Designing an antibody Fv against the TMED5 GOLD domain

A phenylalanine stands out among the many acidic side chains at this site on the GOLD domain of mouse transmembrane emp24 domain-containing protein 5 (TMED5). All structures and binding outcomes here were computed, and none was checked by experiment.

Target: KECFYQPMPLKASLEIEYQVLDGGELDIDFHLTSPEGRTLVFEQRKSDGVHTIETEDGDYMFCFDNTFSTISEKVIFFELIL

Starting Fv: VH: QVQLVQSGAEVKKPGASVKVSCKASGYTSRLNEDHWVRQAPGQGLEWMGRINPIAGYTKYAPRLQDRVTMTRDTSTSTVYMELSSLRSEDTAVYYCARYQPDRSYPEEEGFYWGQGTTVTVSS VL: DVVMTQSPLSLPVTLGQPASISCKSSQSLVSSNGETYLNWFQQRPGQSPRRLIYKLSNRDSGVPDRFSGSGSGTDFTLKISRVEAEDVGVYYCMQDLFAARTFGQGTRLEIK

Structure prediction before any mutation:
Amino acid sequence: KECFYQPMPLKASLEIEYQVLDGGELDIDFHLTSPEGRTLVFEQRKSDGVHTIETEDGDYMFCFDNTFSTISEKVIFFELIL
Amino acid sequence: QVQLVQSGAEVKKPGASVKVSCKASGYTSRLNEDHWVRQAPGQGLEWMGRINPIAGYTKYAPRLQDRVTMTRDTSTSTVYMELSSLRSEDTAVYYCARYQPDRSYPEEEGFYWGQGTTVTVSS
Amino acid sequence: DVVMTQSPLSLPVTLGQPASISCKSSQSLVSSNGETYLNWFQQRPGQSPRRLIYKLSNRDSGVPDRFSGSGSGTDFTLKISRVEAEDVGVYYCMQDLFAARTFGQGTRLEIK
């Protein structure tokens, strides 16, 4: 499980794109959490995703979680578009 | 629509290398997988490998991994497949193909093919 | 490597009659999310392949509803309810559960 933080200003745009490139079955769990700790996106066992949100002021957390898998190594491509 | 245009036909001698290009145009996501698939005359499709055209990450078919190299040029939206140590059995039509997720409908997927490039290996 | 085996390899069909093509995988194509990563491609004479079916049973855009896909974790079927002249060609199954994709050997559909 790897988590990343992106600070954002009020009323901005955050786009997160991800794609599983390798690692057993091509799947990963993804979640995005608001600065207040609310789960905004939760996707299980997906091979890719694109999410765009209008932000509040604070740190957004997004995580790629492979703990469901017996394969410990996954290769993920992701990109943030601000 | 995504369009994939490949470089022209090649005639090579055994032992040489060939490099085929595939240029993408139209709607393009950054979440792409570019595949190379070949088809010998009268034969079925053989998957050769894939490349993420942005990250450059590659995966090759085990039978070909010691002879195939896939690269990209992000500035021209072009991917390349190079096959070395050519043999007569490498005579085939080589296709590039792109898997591109539909960004408007996350569960819907697009799969696009180039026109094919004939590579003939003869002495 | 996942081996994909098609049968029959040649399928002569009378126009207007149904056709059925089998594909078997050497291991399950069902992922932990419940989806089955089995695809069908069509290659008409002289043309590049095109995808017909993805994720077991979903028709790609522009594919006629006479094409349907079904199956279980290792046994898959492509059906054409009424064969038309334009359906002549070679049909391939392909798995994309893993990064290394594999195709079946193909089934040639011909009008007799």
């Amino acid at each position: 499980k790897e988590c990343f933080y992106q600070p954002m200003p009020l009323k901005a745009s955050l786009e997160i794109e991800y794609q599983v490139l390798d690692g057993g079955e091509l799947d990963i769990d993804f979640h995005l959490t608001s600065p207040e700790g609310r789960t905004l996106v939760f996707e299980q066992r997906k091979s890719d995703g694109v999410h765009t949100i209008e932000t509040e002021d604070g740190d957004y957390m997004f995580c790629f979680d492979n703990t469901f898998s017996t394969i410990s190594e996954k290769v993920i491509f992701f990109e943030l578009i601000l | 629509q995504v369009q994939l245009v490949q470089s022209g036909a090649e005639v090579k001698k055994p032992g040489a290398s060939v490099k085929v290009s595939c240029k993408a145009s139209g709607y393009t996501s950054r979440l792409n997988e570019d595949h190379w698939v070949r088809q010998a005359p009268g034969q079925g499709l053989e998957w050769m490998g894939r490349i993420n055209p942005i990250a450059g990450y590659t995966k090759y078919a085990p039978r070909l991994q010691d002879r195939v190299t896939m690269t990209r040029d992000t500035s021209t939206s072009t991917v390349y497949m190079e096959l070395s140590s050519l043999r007569s059995e490498d005579t085939a039509v080589y296709y590039c193909a792109r898997y591109q997720p539909d960004r408007s409908y996350p569960e819907e997927e697009g799969f696009y093919w180039g026109q094919g490039t004939t590579v003939t290996v003869s002495s | 490597d996942v081996v994909m085996t098609q049968s029959p390899l040649s399928l002569p069909v009378t126009l207007g009659q149904p056709a059925s093509i089998s594909c078997k995988s050497s291991q399950s194509l069902v992922s932990s999310n419940g989806e089955t990563y089995l695809n069908w491609f069509q290659q008409r004479p002289g043309q590049s392949p095109r995808r017909l079916i993805y994720k077991l049973s979903n028709r790609d855009s522009g594919v006629p509803d006479r094409f349907s896909g079904s199956g279980s974790g290792t046994d898959f079927t492509l059906k054409i309810s009424r064969v038309e002249a334009e359906d002549v060609g070679v049909y391939y199954c392909m798995q994309d559960l893993f990064a290394a994709r594999t195709f079946g050997q193909g089934t040639r559909l011909e009008i007799k």

Numbering is sequential along each chain. Binder residues are marked VH or VL, and unmarked residues belong to the target. At the start, VH covered the strand residues around Q19, L21 and F77, while VL met the loop from G24 to D27. Each design was made from, and compared with, the best one so far, called the reference.

With VH N32Q in place, the binder was predicted to match the reference, so the replacement was not kept. Either amide at this CDR-H1 position only grazed Q19. Contacts shifted elsewhere, including loss of the VH N52 hydrogen bond to Q19, but the extra methylene found no partner of its own.

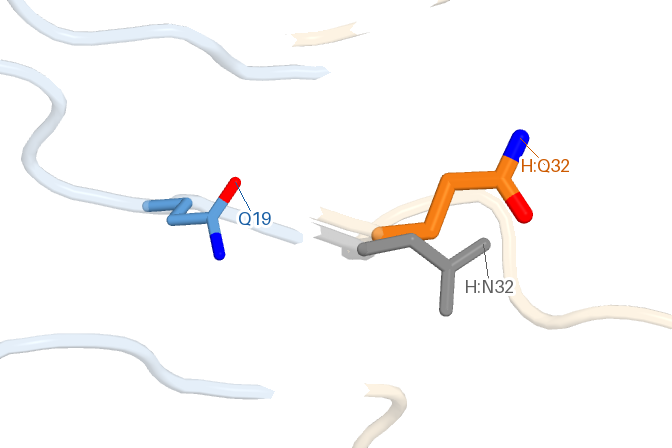
VH N32Q beside target Q19, with the old side chain gray, the new one orange and the target blue. Here and below, any dashes link polar atoms that lie close in one sampled model; the text counts only contacts that most of the models share.

Versus the reference, VH D102E/R103S bound better in the prediction. In CDR-H3, the arginine had only brushed V50, whereas the serine hydrogen-bonded to D48 and lay against D48 and G49. Neither acid at VH 102 made a steady contact. A small hydroxyl probably fits this strand better than a long cation, although the two replacements were never separated. Both were carried forward.

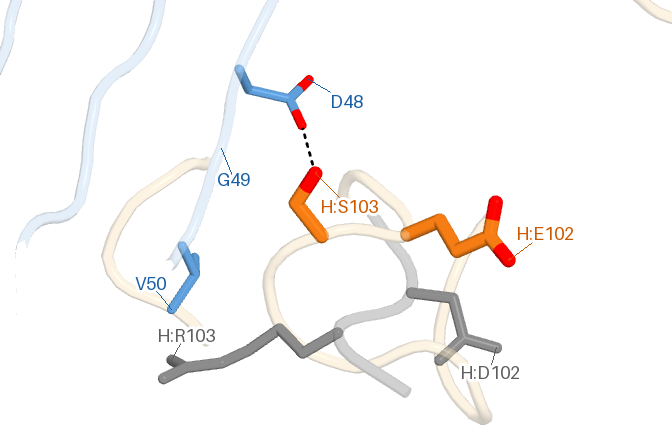
VH D102E/R103S near target D48, G49 and V50, with the old binder laid onto the new pose.

The VH A55W variant was expected to bind far less avidly than the reference and was dropped. The CDR-H2 alanine had rested against F77, and with tryptophan the Fv could not be placed reliably on the target. Presumably a space that suited a methyl group could not take an indole.

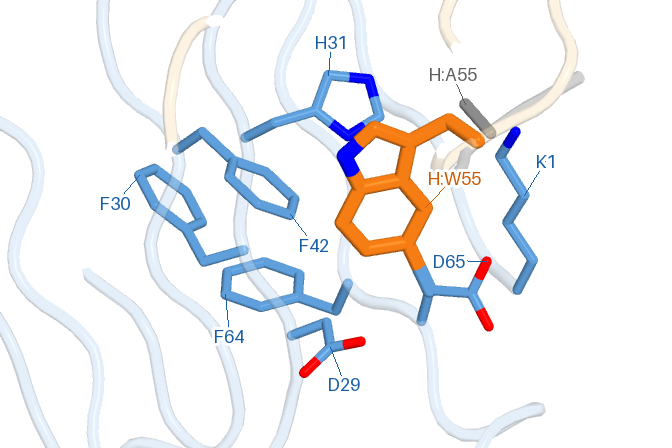
VH A55W with target D29, F30, H31, F42 and F64, the old binder overlaid on the new pose.

With VL S31R in place, the modelled binder outperformed the reference and took its place. The CDR-L1 serine had scarcely reached E25. Arginine hydrogen-bonded to the backbones of E25, L26 and R45, bonded to S47 as well, and leaned on D27. Its reach and multiple donors seem well suited to an acidic loop with available carbonyls. The gain came even though VL S32 lost its hydrogen bond to D27 and VH R50 its packing against L21.

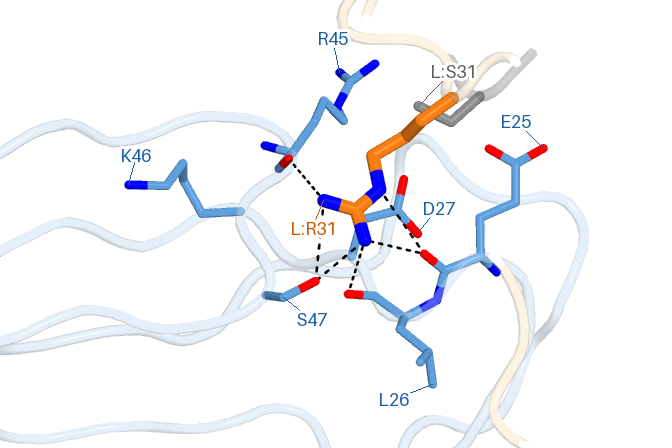
VL S31R among target E25, L26, D27, R45 and S47.

Versus the reference, VH E33F was computed to bind worse and was not kept. The CDR-H1 glutamate had only skimmed Q19, while phenylalanine packed against Q19 and L21. However, VH R30 traded its salt bridge with E79 for bridges with E15 and E17, and VH L31 left V50. The ring may have gained its contacts by unsettling the rest of its loop.

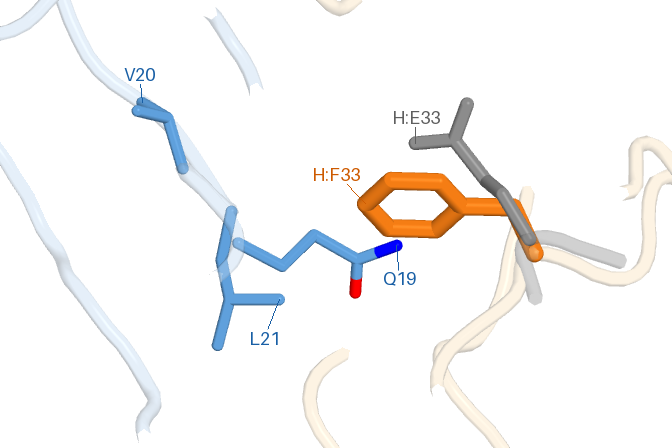
VH E33F beside target Q19, V20 and L21.

The VH R50L/VL R31W variant was predicted to bind far less avidly than the reference and was discarded. VH R50 in CDR-H2 had hydrogen-bonded to the L21 backbone, and VL R31 had held the acidic loop. No trustworthy binding arrangement emerged without them. Neither leucine nor tryptophan can reproduce arginine's hydrogen bonding, a plausible cause, but the loss cannot be assigned to either alone.

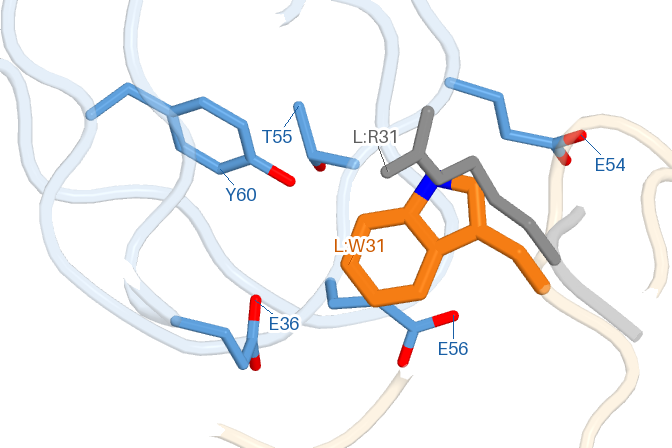
VL R31W with target E36, E54, T55, E56 and Y60, the old binder overlaid on the new pose.

With VH N32Q/N52H in place, the binder underperformed the reference in the prediction, and the pair was set aside. Histidine in CDR-H2 preserved the asparagine's hydrogen bond to Q19 and its packing against L21, and also reached F77. The glutamine remained marginal at Q19, while VH L31 gained contacts from E17 to Q19 and lost V50. These contacts do not readily explain the decline.

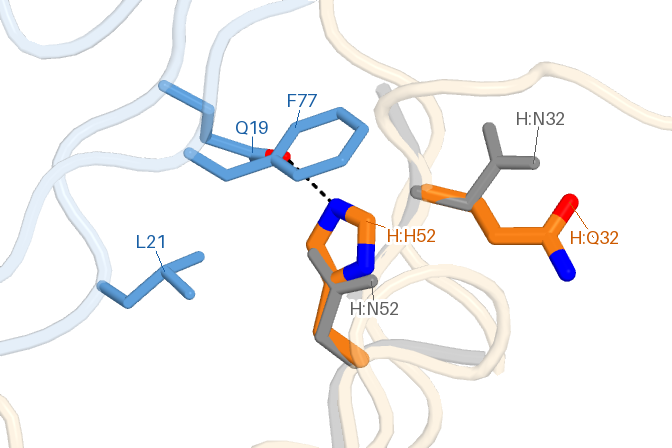
VH N32Q/N52H near target Q19, L21 and F77.

Versus the reference, VH I54M was modelled as binding about equally well, so isoleucine stayed. Both side chains lay against F77, suggesting that this CDR-H2 position accepts either a branched or a flexible hydrophobe. Elsewhere, VH R30 picked up E15, E17 and I81, and VH S103 stopped packing against D48.

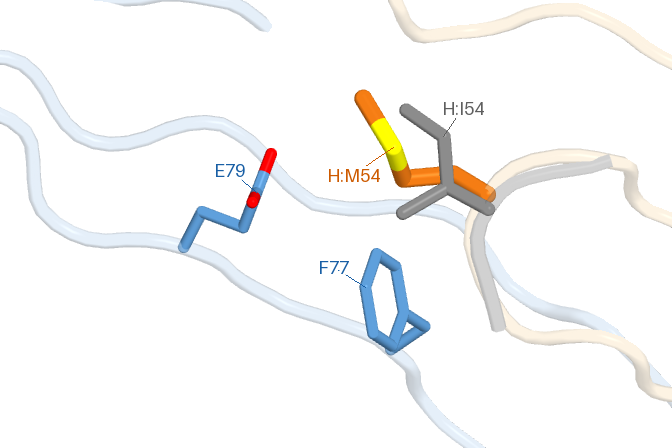
VH I54M beside target F77 and E79.

The VH N52H variant was expected to bind slightly more avidly than the reference and was carried forward. Histidine again retained the Q19 hydrogen bond and L21 contact while adding F77, and VH R30 and VH L31 gained packing nearby. An imidazole offers both a polar nitrogen and a flat face, which likely suits this mixed patch. The comparison also implicates VH N32Q in the earlier pair's decline, although it had been neutral alone in the starting Fv.

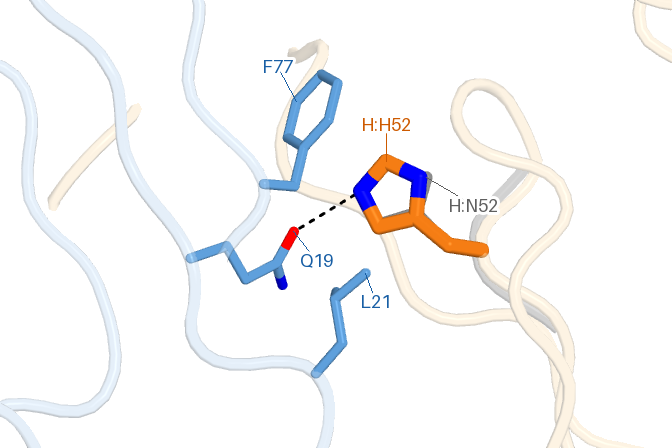
VH N52H beside target Q19, L21 and F77.

With VH E33F/P101G in place, the binder was predicted to fall far short of the reference, which stood. Phenylalanine gained packing against L21, but VH R30 lost E79 and VH L31 lost E17. In CDR-H3, proline had rested on D48, which glycine hardly reached. Glycine may also have loosened that loop, though its share was not isolated.

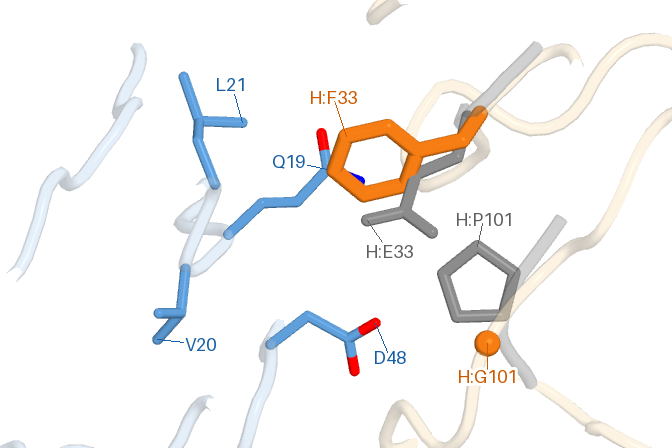
VH E33F/P101G with target Q19, V20, L21 and D48.

Versus the reference, VH N32Q/E33F bound far worse in the model and was dropped. Glutamine still only grazed Q19, and the ring pressed on Q19 and L21. VH R30 no longer packed against E79, nor VH L31 against E17 and Y18, again suggesting a displaced CDR-H1.

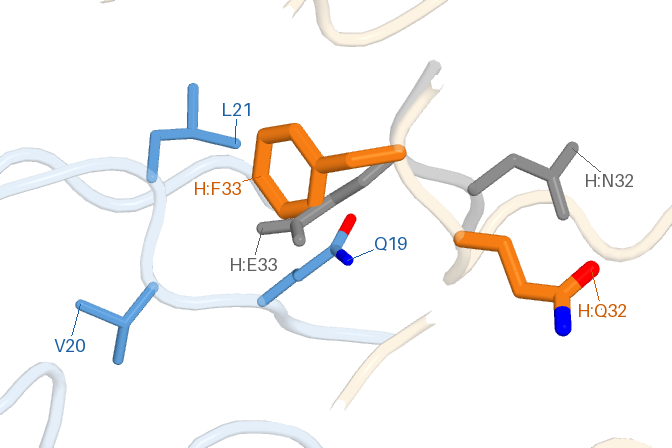
VH N32Q/E33F near target Q19, V20 and L21.

The VH E33F/VL L56V variant was expected to bind far less avidly than the reference and was not kept. Neither leucine nor valine at this CDR-L2 position engaged the target steadily. Phenylalanine met L21, and the same CDR-H1 packing against E79, E17 and Y18 disappeared, making the VH replacement the likelier cause.

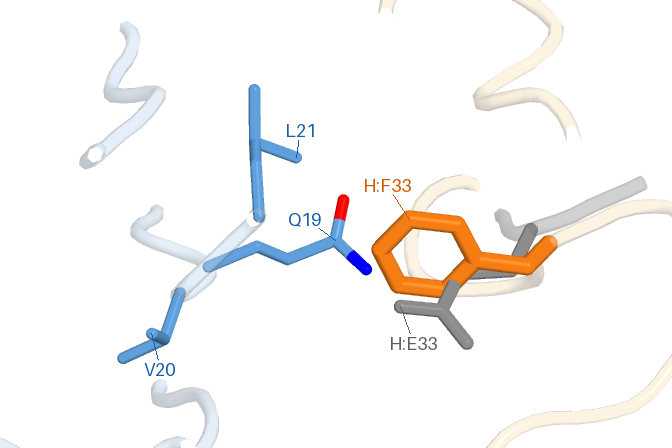
VH E33F with target Q19, V20 and L21.

With VH E33F alone in place, the modelled binder greatly underperformed the reference, which by then carried VH H52 and was retained. Light glutamate contacts with Q19 and V20 gave way to ring packing against Q19 and L21, while VH R30 and VH L31 again changed partners. This replacement was therefore enough for a large predicted loss without any companion.

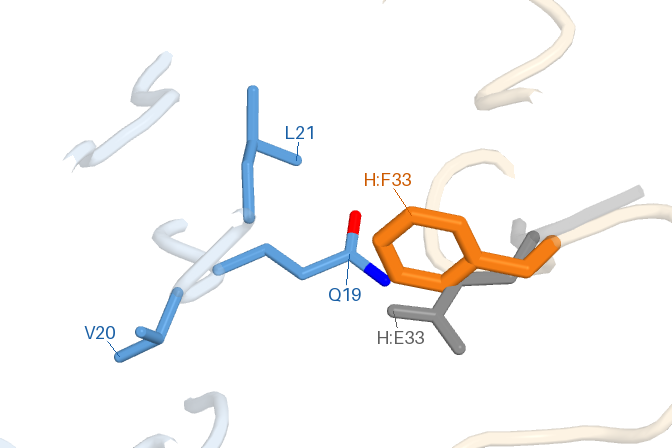
VH E33F next to target Q19, V20 and L21.

Versus the reference, VH E33F/VL F98G was predicted to bind about equally well and was not adopted. The new VH ring again met Q19 and L21. In CDR-L3, glycine gave up the old ring's packing against G24 and E25 and only brushed L26. VL R31 lost part of its network, but it and VL S32 gained contacts with E25, and VL A99 reached L26. Removing one ring may have let the Fv settle around the other, though VL F98G was never tested alone.

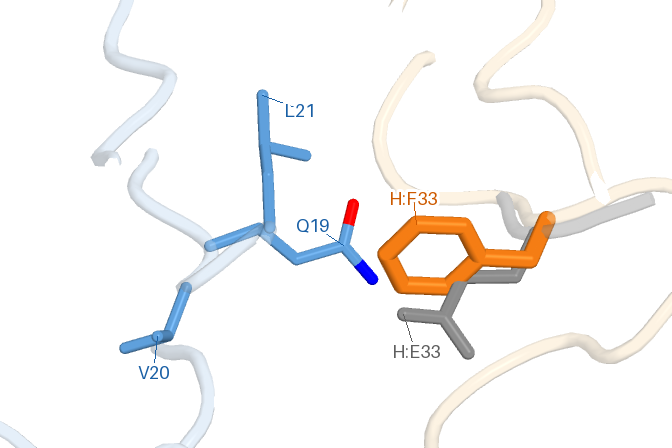
VH E33F alongside target Q19, V20 and L21.

The best design overall combined VH N52H/D102E/R103S with VL S31R. It was predicted to bind far better than the start, with moderate confidence in the modelled interface.

Final Fv: VH: QVQLVQSGAEVKKPGASVKVSCKASGYTSRLNEDHWVRQAPGQGLEWMGRIHPIAGYTKYAPRLQDRVTMTRDTSTSTVYMELSSLRSEDTAVYYCARYQPESSYPEEEGFYWGQGTTVTVSS VL: DVVMTQSPLSLPVTLGQPASISCKSSQSLVRSNGETYLNWFQQRPGQSPRRLIYKLSNRDSGVPDRFSGSGSGTDFTLKISRVEAEDVGVYYCMQDLFAARTFGQGTRLEIK

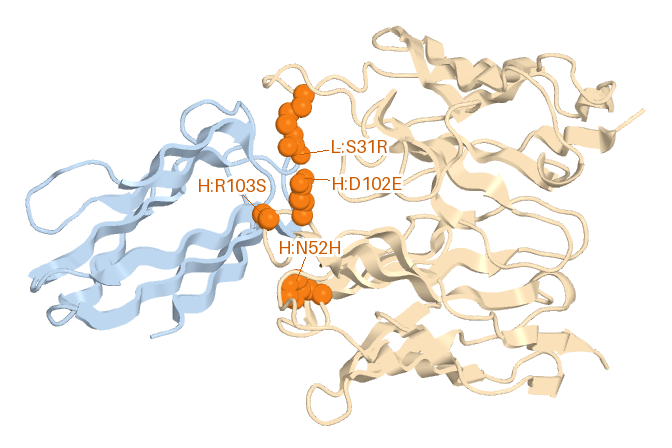
The whole final complex, with the target pale blue, the binder pale orange and the side chains changed from the start as orange spheres.

For this target, the predictions favor a long hydrogen-bond donor, arginine, at VL 31 for the acidic loop, and a small hydroxyl at VH 103 for D48, tested only together with VH E102. Around L21 and F77, they slightly prefer histidine at VH 52, accept isoleucine or methionine at VH 54, and favor keeping VH 55 small. The rest of the modelled interface rests mainly on VH R30 and VH K59 pairing with E79 and D22, VH R50 bonding to the L21 backbone, and packing by VH L31, VH Y57, VH P101, VL L97 and VL F98. The predictions argue against tryptophan at VH 55, exchanging both backbone-binding arginines for hydrophobes, and combining VH Q32 with VH H52. They also disfavor phenylalanine at VH 33, which added local packing yet broke even only alongside VL F98G.